Scientist: The surface this minibinder covers on Cmr5, a CRISPR type III-B/RAMP module-associated protein from Clostridia, is mostly helical and mixes hydrophobic and charged side chains.

The target sequence is: MTDLLLKFVEELGSNESFWSSQNRGRKGGSEEKKVGSSNIRSLAVLANNADCYEELRLFIEYKIAKGNGWDEKFKGDRVFGDEILHYMDKIYNMCDKNDREALKNISKFFGYLYWKVCAIESEKKRSKRE

The 71-residue starting binder is: SYEEEIERILSNLALEIAMMLLMLMEKRGKSEGAIQRMRSAMDSLKEIIKEKPLNKADFEAHVNFFKQLAQ

In silico complex, binder last:
């Protein structure tokens, strides 16, 4: 399981243009924060505290509806939030649709993604100082 | 500390869940009275968490209350 979760995280992290667009300094000052490491950390915590898989899935749908980066194109016609739902559904099915096992592994997935996003954010900070 | 960080995250999540439920209530055409009761409960929670972030039990209690209000 762990190897697959790390593979999914690497696939998500490889979209450099998406992650770069979330941290551009000239995003509209009136907009809410875009997708960043803090948002991902909150999802790991939510997965540990959700009643069932459907509750977590609904929360992601809410984030897409709210926008703020979650509704930006990520892969073909799919937006970032849809890609997250895609990976969540894969994990759920790999756990034989067992909510408890799925939420445990999805929390791990978001934890690994959090580390990945932190690394991406740190790399951009270093480049900016140059 | 780790516990304090988790409590701050839980506090923000409780408010985000309430906002999600409010959006669903608006889409379902719930009464203005029902919507105002949800908004008032959210405002009360905002004041509570200024003084102390939610532990897990408090988080569960507030989320359950919001779910009841959203019905």
């Amino acid at each position: 399981m762990t190897d697959l979760l790390l593979k999914f995280v690497e696939e998500l992290g490889s979209n450099e243009s998406f992650w770069s667009s979330q941290n551009r300094g000239r995003k509209g000052g009136s907009e809410e924060k875009k997708v960043g490491s803090s948002n991902i950390r909150s999802l790991a915590v939510l997965a540990n505290n959700a009643d069932c898989y459907e509750e977590l899935r609904l929360f992601i749908e809410y984030k897409i509806a709210k926008g703020n980066g979650w509704d930006e194109k990520f892969k073909g016609d799919r937006v970032f939030g849809d890609e997250i739902l895609h990976y969540m559904d894969k994990i759920y099915n790999m756990c034989d649709k067992n909510d408890r096992e799925a939420l445990k592994n999805i929390s791990k997935f978001f934890g690994y993604l959090y580390w990945k996003v932190c690394a991406i954010e740190s790399e951009k900070k270093r480049s900016k100082r140059e | 500390s780790y516990e304090e960080e988790i409590e701050r995250i839980l506090s923000n999540l409780a408010l985000e869940i309430a906002m999600m439920l409010l959006m669903l209530m608006e889409k379902r055409g719930k009464s203005e009275g029902a919507i105002q009761r949800m908004r008032s409960a959210m405002d009360s929670l905002k004041e509570i968490i200024k003084e102390k972030p939610l532990n897990k039990a408090d988080f569960e209690a507030h989320v359950n209350f919001f779910k009841q209000l959203a019905q």

Colleague: The binder meets that surface mainly through helix 1, while its Lys67, on helix 3, forms salt bridges with target Asp51 and Glu55. All structures and binding changes here are computed by a model, not measured.

Scientist: Is the binder mutant Glu16 to Trp worth synthesizing if I want tighter binding?

Colleague: No, it is predicted to bind far worse than the start. Glu16, on helix 1, rests against target Phe59 and forms salt bridges with Lys63 and Lys66. The mutant has no reliable modelled placement, but a bulky, neutral ring presumably forfeits those charge pairs.

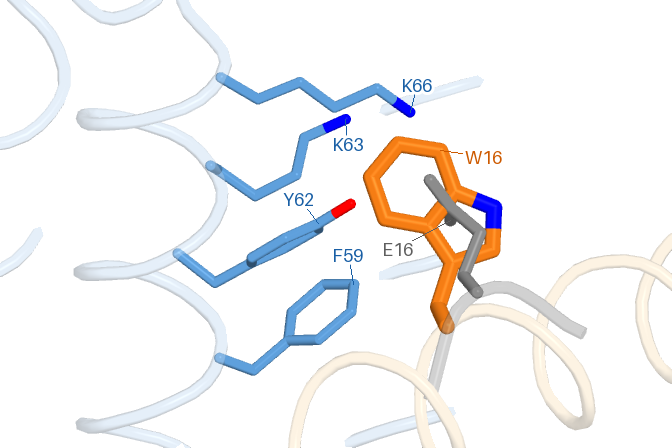
Glu16 to Trp, with the old side chain gray, the new one orange, and target Phe59, Tyr62, Lys63 and Lys66 blue. In every panel, a dashed line is a polar contact in that particular model; the text follows the consensus of the predictions, so the two can differ.

Scientist: True or false: the Met20 to Leu mutant binds about as well as the start.

Colleague: False; it is predicted to bind worse. Met20, on helix 1, lies against target Leu58, Phe59 and Tyr62. The mutant's contacts are uncertain. Leucine is also hydrophobic, so its shorter, branched shape may fit less well than flexible methionine.

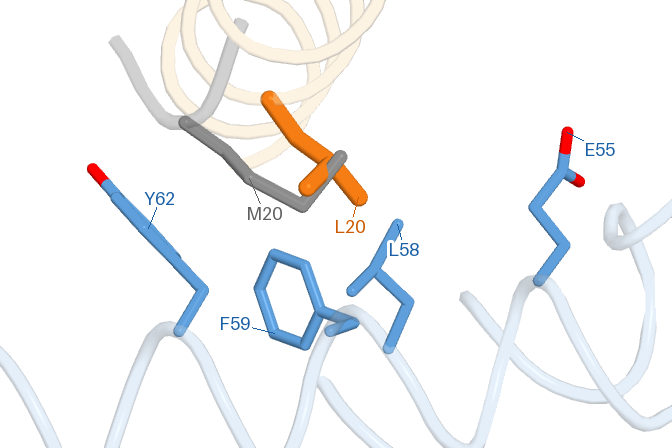
Met20 to Leu, with target Glu55, Leu58, Phe59 and Tyr62.

Scientist: In what direction, if any, would Glu16 to Leu move binding?

Colleague: Sharply downward, in the prediction. No dependable bound arrangement emerges. Leucine is smaller than tryptophan yet also fares badly, which suggests that the trouble is losing the negative charge beside target Lys63 and Lys66.

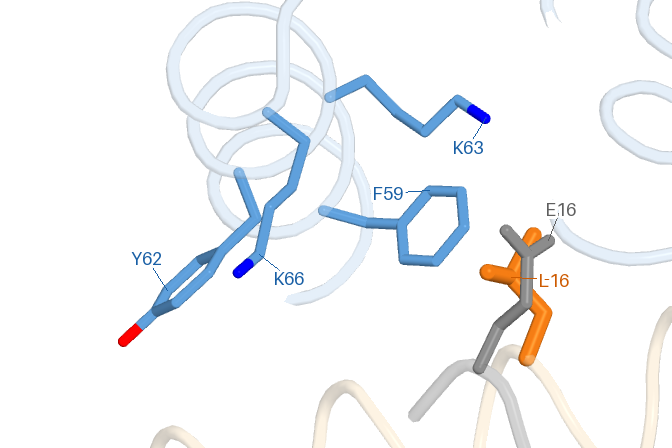
Glu16 to Leu, with target Phe59, Tyr62, Lys63 and Lys66.

Scientist: Predict how Glu16 to Asp shifts affinity.

Colleague: Neither way; predicted affinity is about unchanged. Asp16 keeps both salt bridges and the contact with target Phe59, adding packing and a hydrogen bond to Tyr62. Binder Leu13 and Met19 gain contacts with target Phe59 and Tyr62 respectively, while binder Leu10 leaves target Val45. Charge seems to matter more than length here. The start remains the best design so far.

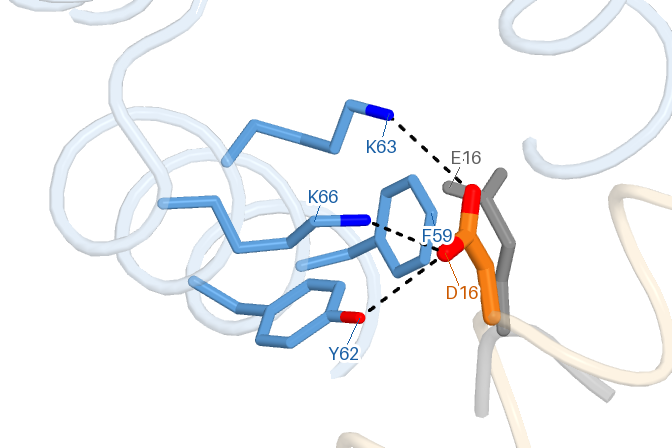
Glu16 to Asp, with target Phe59, Tyr62, Lys63 and Lys66.

Scientist: Would Leu13 to Arg be worth making for tighter binding?

Colleague: No, its computed binding is far weaker. Leu13, on helix 1, nestles against target Ser42, Val45 and Leu46. The mutant cannot be placed with confidence, but a long, charged side chain probably suits this largely hydrophobic patch poorly.

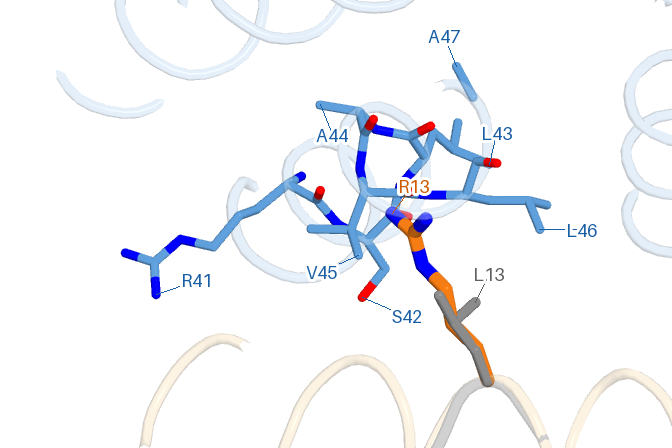
Leu13 to Arg, laid onto the earlier design's pose, with target Arg41 through Ala47.

Scientist: Suppose I claim that mutating the binder's own Phe59 to Tyr leaves binding about equal. True or false?

Colleague: False; the mutant is predicted to bind better. This helix 3 phenylalanine only grazes target Asn49, whereas tyrosine settles against it. The hydroxyl plausibly gives the ring more reach and a polar tip suited to an amide. Tyr59 is carried forward.

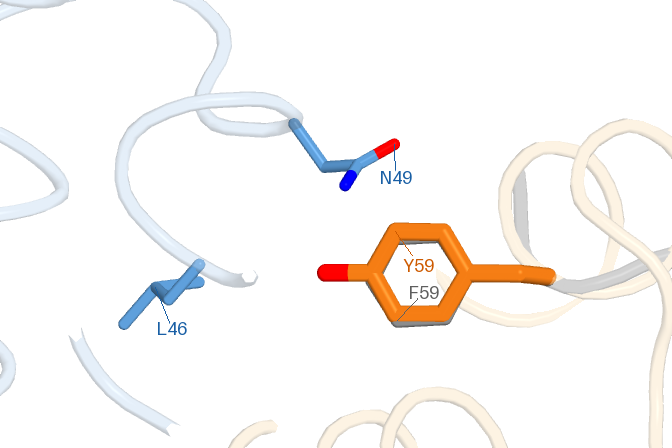
Binder Phe59 to Tyr, with target Leu46 and Asn49.

Scientist: Which way, if at all, does Leu10 to Val move binding from there?

Colleague: Far downward, according to the model. Leu10, on helix 1, presses against target Val45, which the shorter valine hardly reaches. Binder Glu5 also loses its packing against target Arg41, though binder Leu13 gains target Phe59. Lost reach is a likely cause, and valine's lower helix propensity may add to it.

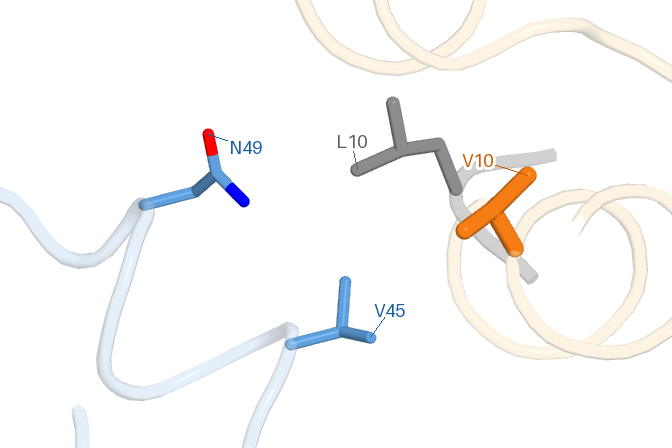
Leu10 to Val, with target Val45 and Asn49.

Scientist: What shift in affinity do you predict for Ile9 to Glu?

Colleague: A large drop is expected. Ile9, on helix 1, spans target Arg41, Ser42 and Val45. How the mutant sits is unresolved, but a carboxylate is probably a poor substitute for a hydrocarbon against Val45.

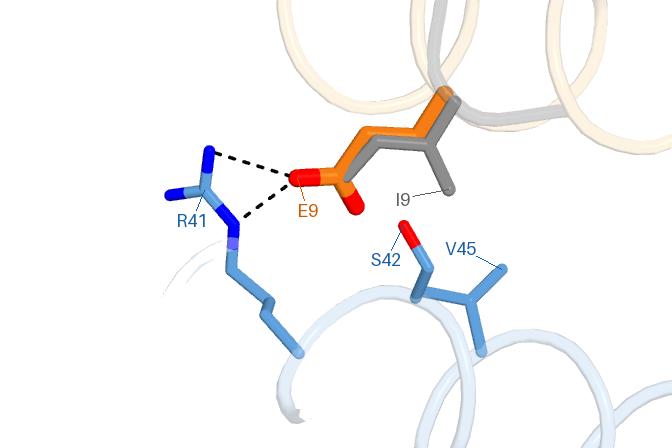
Ile9 to Glu, with target Arg41, Ser42 and Val45.

Scientist: If tighter binding is the goal, is Glu60 to Lys worth synthesizing?

Colleague: Yes, likely; it is predicted to bind better. Neither residue at this helix 3 position touches the target consistently, so contacts don't explain the gain. Reversing the charge might help at a distance, given the acidic target Asp51. Lys60 joins Tyr59 in the best design so far.

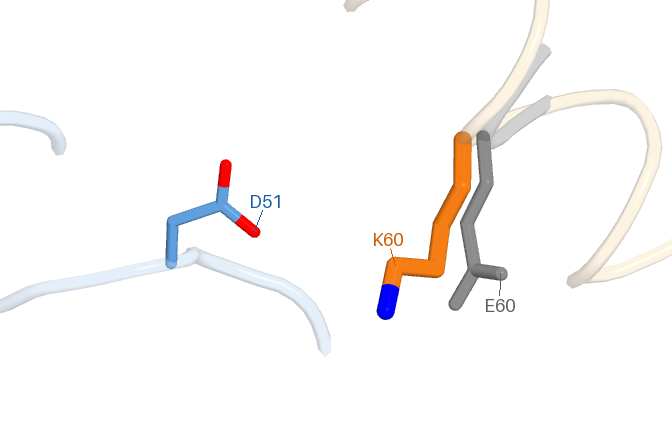
Glu60 to Lys, with target Asp51.

Scientist: True or false: the Glu5 to Trp mutant and that design bind about equally.

Colleague: False; modelled binding is far worse. Glu5, early in helix 1, both lies against target Arg41 and forms a salt bridge with it. Tryptophan keeps the packing but cannot pair charges, which suggests the salt bridge is the valuable part.

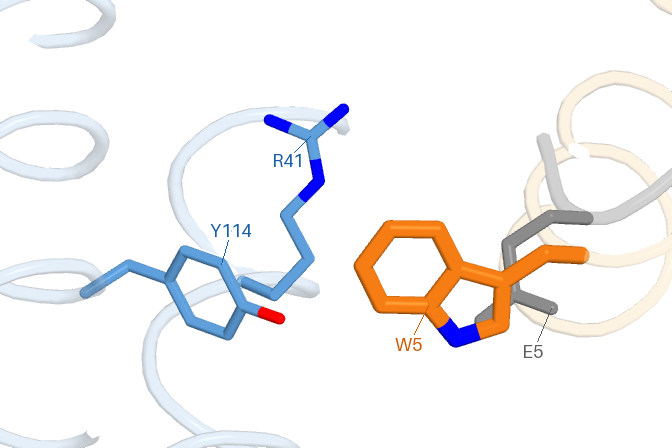
Glu5 to Trp, with target Arg41 and Tyr114.

Scientist: Where, if anywhere, would Met19 to Asp take binding?

Colleague: Upward, the model predicts. Met19, on helix 1, only brushes target Tyr62. Aspartate packs against that tyrosine, hydrogen-bonds to it and forms a salt bridge with target Lys66. A carboxylate apparently suits the neighbouring hydroxyl and amine better than methionine does. Asp19 is kept alongside Tyr59 and Lys60.

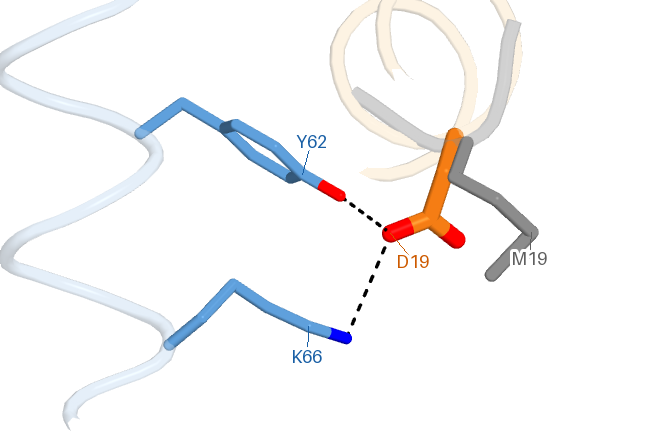
Met19 to Asp, with target Tyr62 and Lys66.

Scientist: Predict the direction for Ile9 to Glu on this updated design.

Colleague: Downward; computed affinity again falls steeply. Here Glu9 touches target Ser38 and forms a salt bridge with Arg41, giving up isoleucine's packing against Arg41, Ser42 and Val45. Binder Ile6 now leans on target Arg41, binder Glu5 stops doing so, and binder Leu13 gains target Phe59. The new charge pair seemingly cannot repay the lost hydrophobic fit.

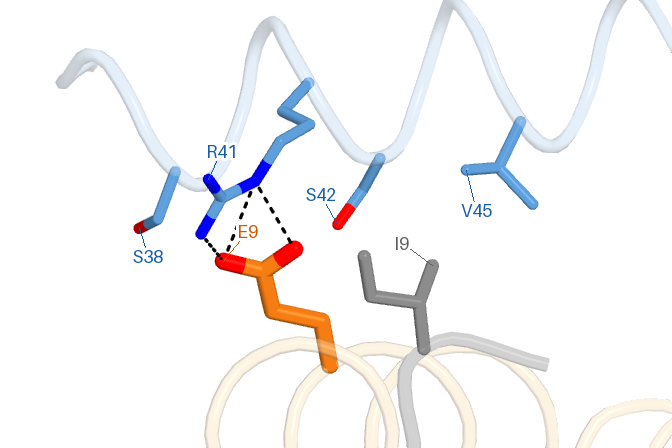
Ile9 to Glu, with target Ser38, Arg41, Ser42 and Val45.

Scientist: Is Leu13 to Lys a mutant to make for stronger binding?

Colleague: No, it is expected to bind worse. Lysine hydrogen-bonds to target Ser42 and lies against Ser42 and Phe59, but abandons leucine's contacts with Val45 and Leu46. Binder Glu5 and Ile9 also lose packing against target Arg41. As with arginine, a positive side chain appears unable to replace leucine on this patch.

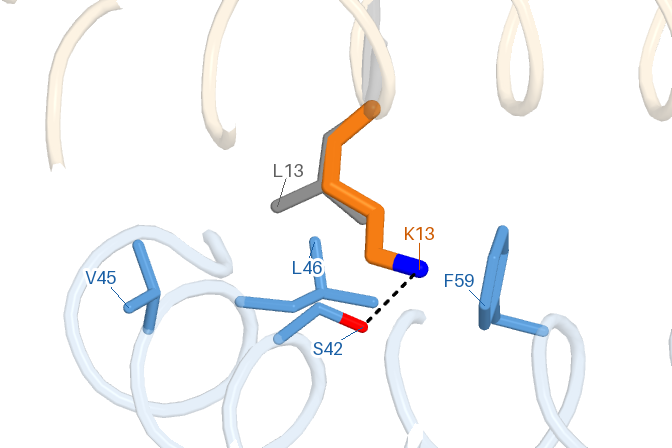
Leu13 to Lys, with target Ser42, Val45, Leu46 and Phe59.

Scientist: My claim is that Asn64 to Asp binds about as well as the best design so far. True or false?

Colleague: True, they are predicted to be about equal. Asn64, on helix 3, has no stable contact with the target. Aspartate puts a negative charge near target Asp51, but any repulsion seems too weak to matter. Asn64 stays.

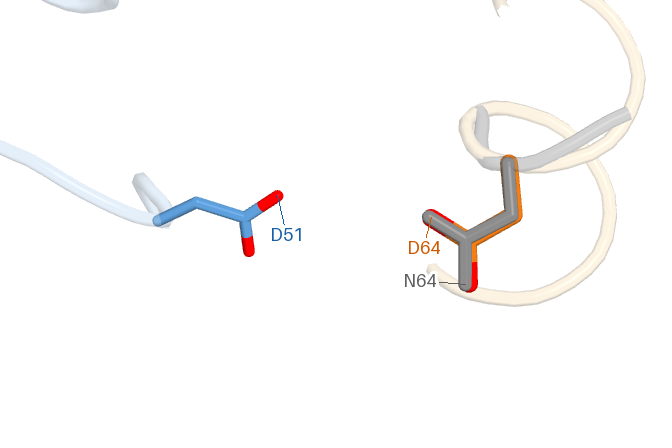
Asn64 to Asp, with target Asp51.

Scientist: In which direction, if either, does Tyr2 to Glu push binding?

Colleague: Neither; modelled binding stays about level. Both residues, at the tip of helix 1, merely skim target Arg41, and the glutamate forms no salt bridge. Binder Leu13 gains target Phe59 and binder Glu5 loses packing against target Arg41. Those same shifts accompany Leu10 to Val, so they probably don't explain that mutant's drop. Tyr2 stays.

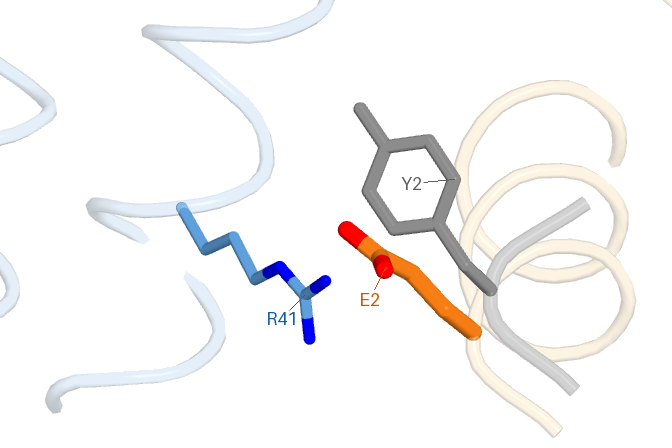
Tyr2 to Glu, with target Arg41.

Scientist: What do you predict Asp58 to Glu does to affinity?

Colleague: Affinity is expected to stay about the same. This helix 3 position has no lasting target contact before or after, so a longer side chain of the same charge presumably changes little. Asp58 stays.

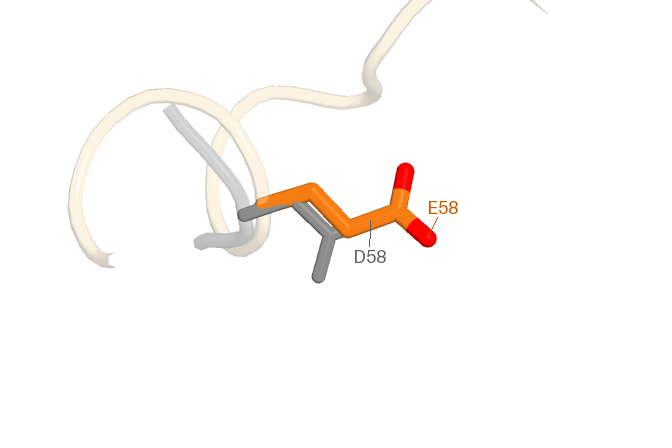
Binder Asp58 to Glu, with no target residue close enough to be drawn.

Scientist: Which design ranks highest overall?

Colleague: The one combining Met19 to Asp, Phe59 to Tyr and Glu60 to Lys. It is predicted to bind far better than the start, and its interface is modelled with confidence.

Its sequence is: SYEEEIERILSNLALEIADMLLMLMEKRGKSEGAIQRMRSAMDSLKEIIKEKPLNKADYKAHVNFFKQLAQ

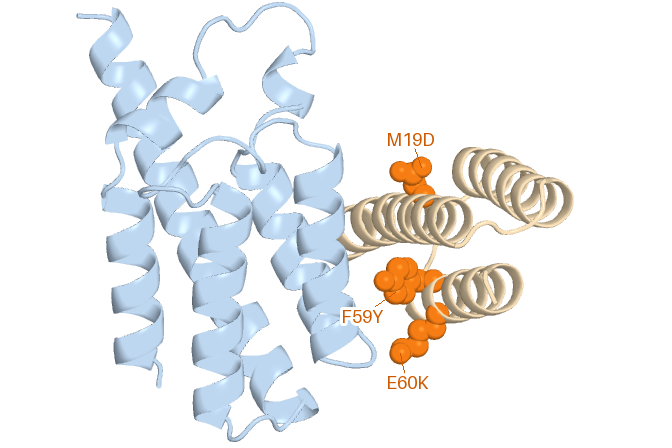
The whole final complex, with the target pale blue, the binder pale orange, and the mutated side chains Asp19, Tyr59 and Lys60 as orange spheres.

Scientist: So what does this target want from a binder?

Colleague: The predictions favor a hydrophobic stripe along helix 1. Binder Ile9, Leu10 and Leu13 cover the patch around target Val45 and Leu46, while binder Ile17, Met20 and Met23 cover target Leu58, Phe59 and Tyr62.

Around that stripe, they favor acids facing the target's basic residues: Glu5 for target Arg41, glutamate or aspartate at position 16 for target Lys63, and Asp19 for target Lys66 and the nearby Tyr62. On helix 3, they favor Tyr59 against target Asn49 and lysine over glutamate at position 60. Binder Lys67 pairs with target Asp51 and Glu55, though its role, like those of Ile17 and Met23, rests on contacts alone.

They disfavor replacing the acids at binder positions 5 and 16 with hydrophobic residues, putting charge at 9 or 13, shortening Leu10, and exchanging Met20 for leucine. A new salt bridge or hydrogen bond looks most useful when it leaves the existing hydrophobic packing intact.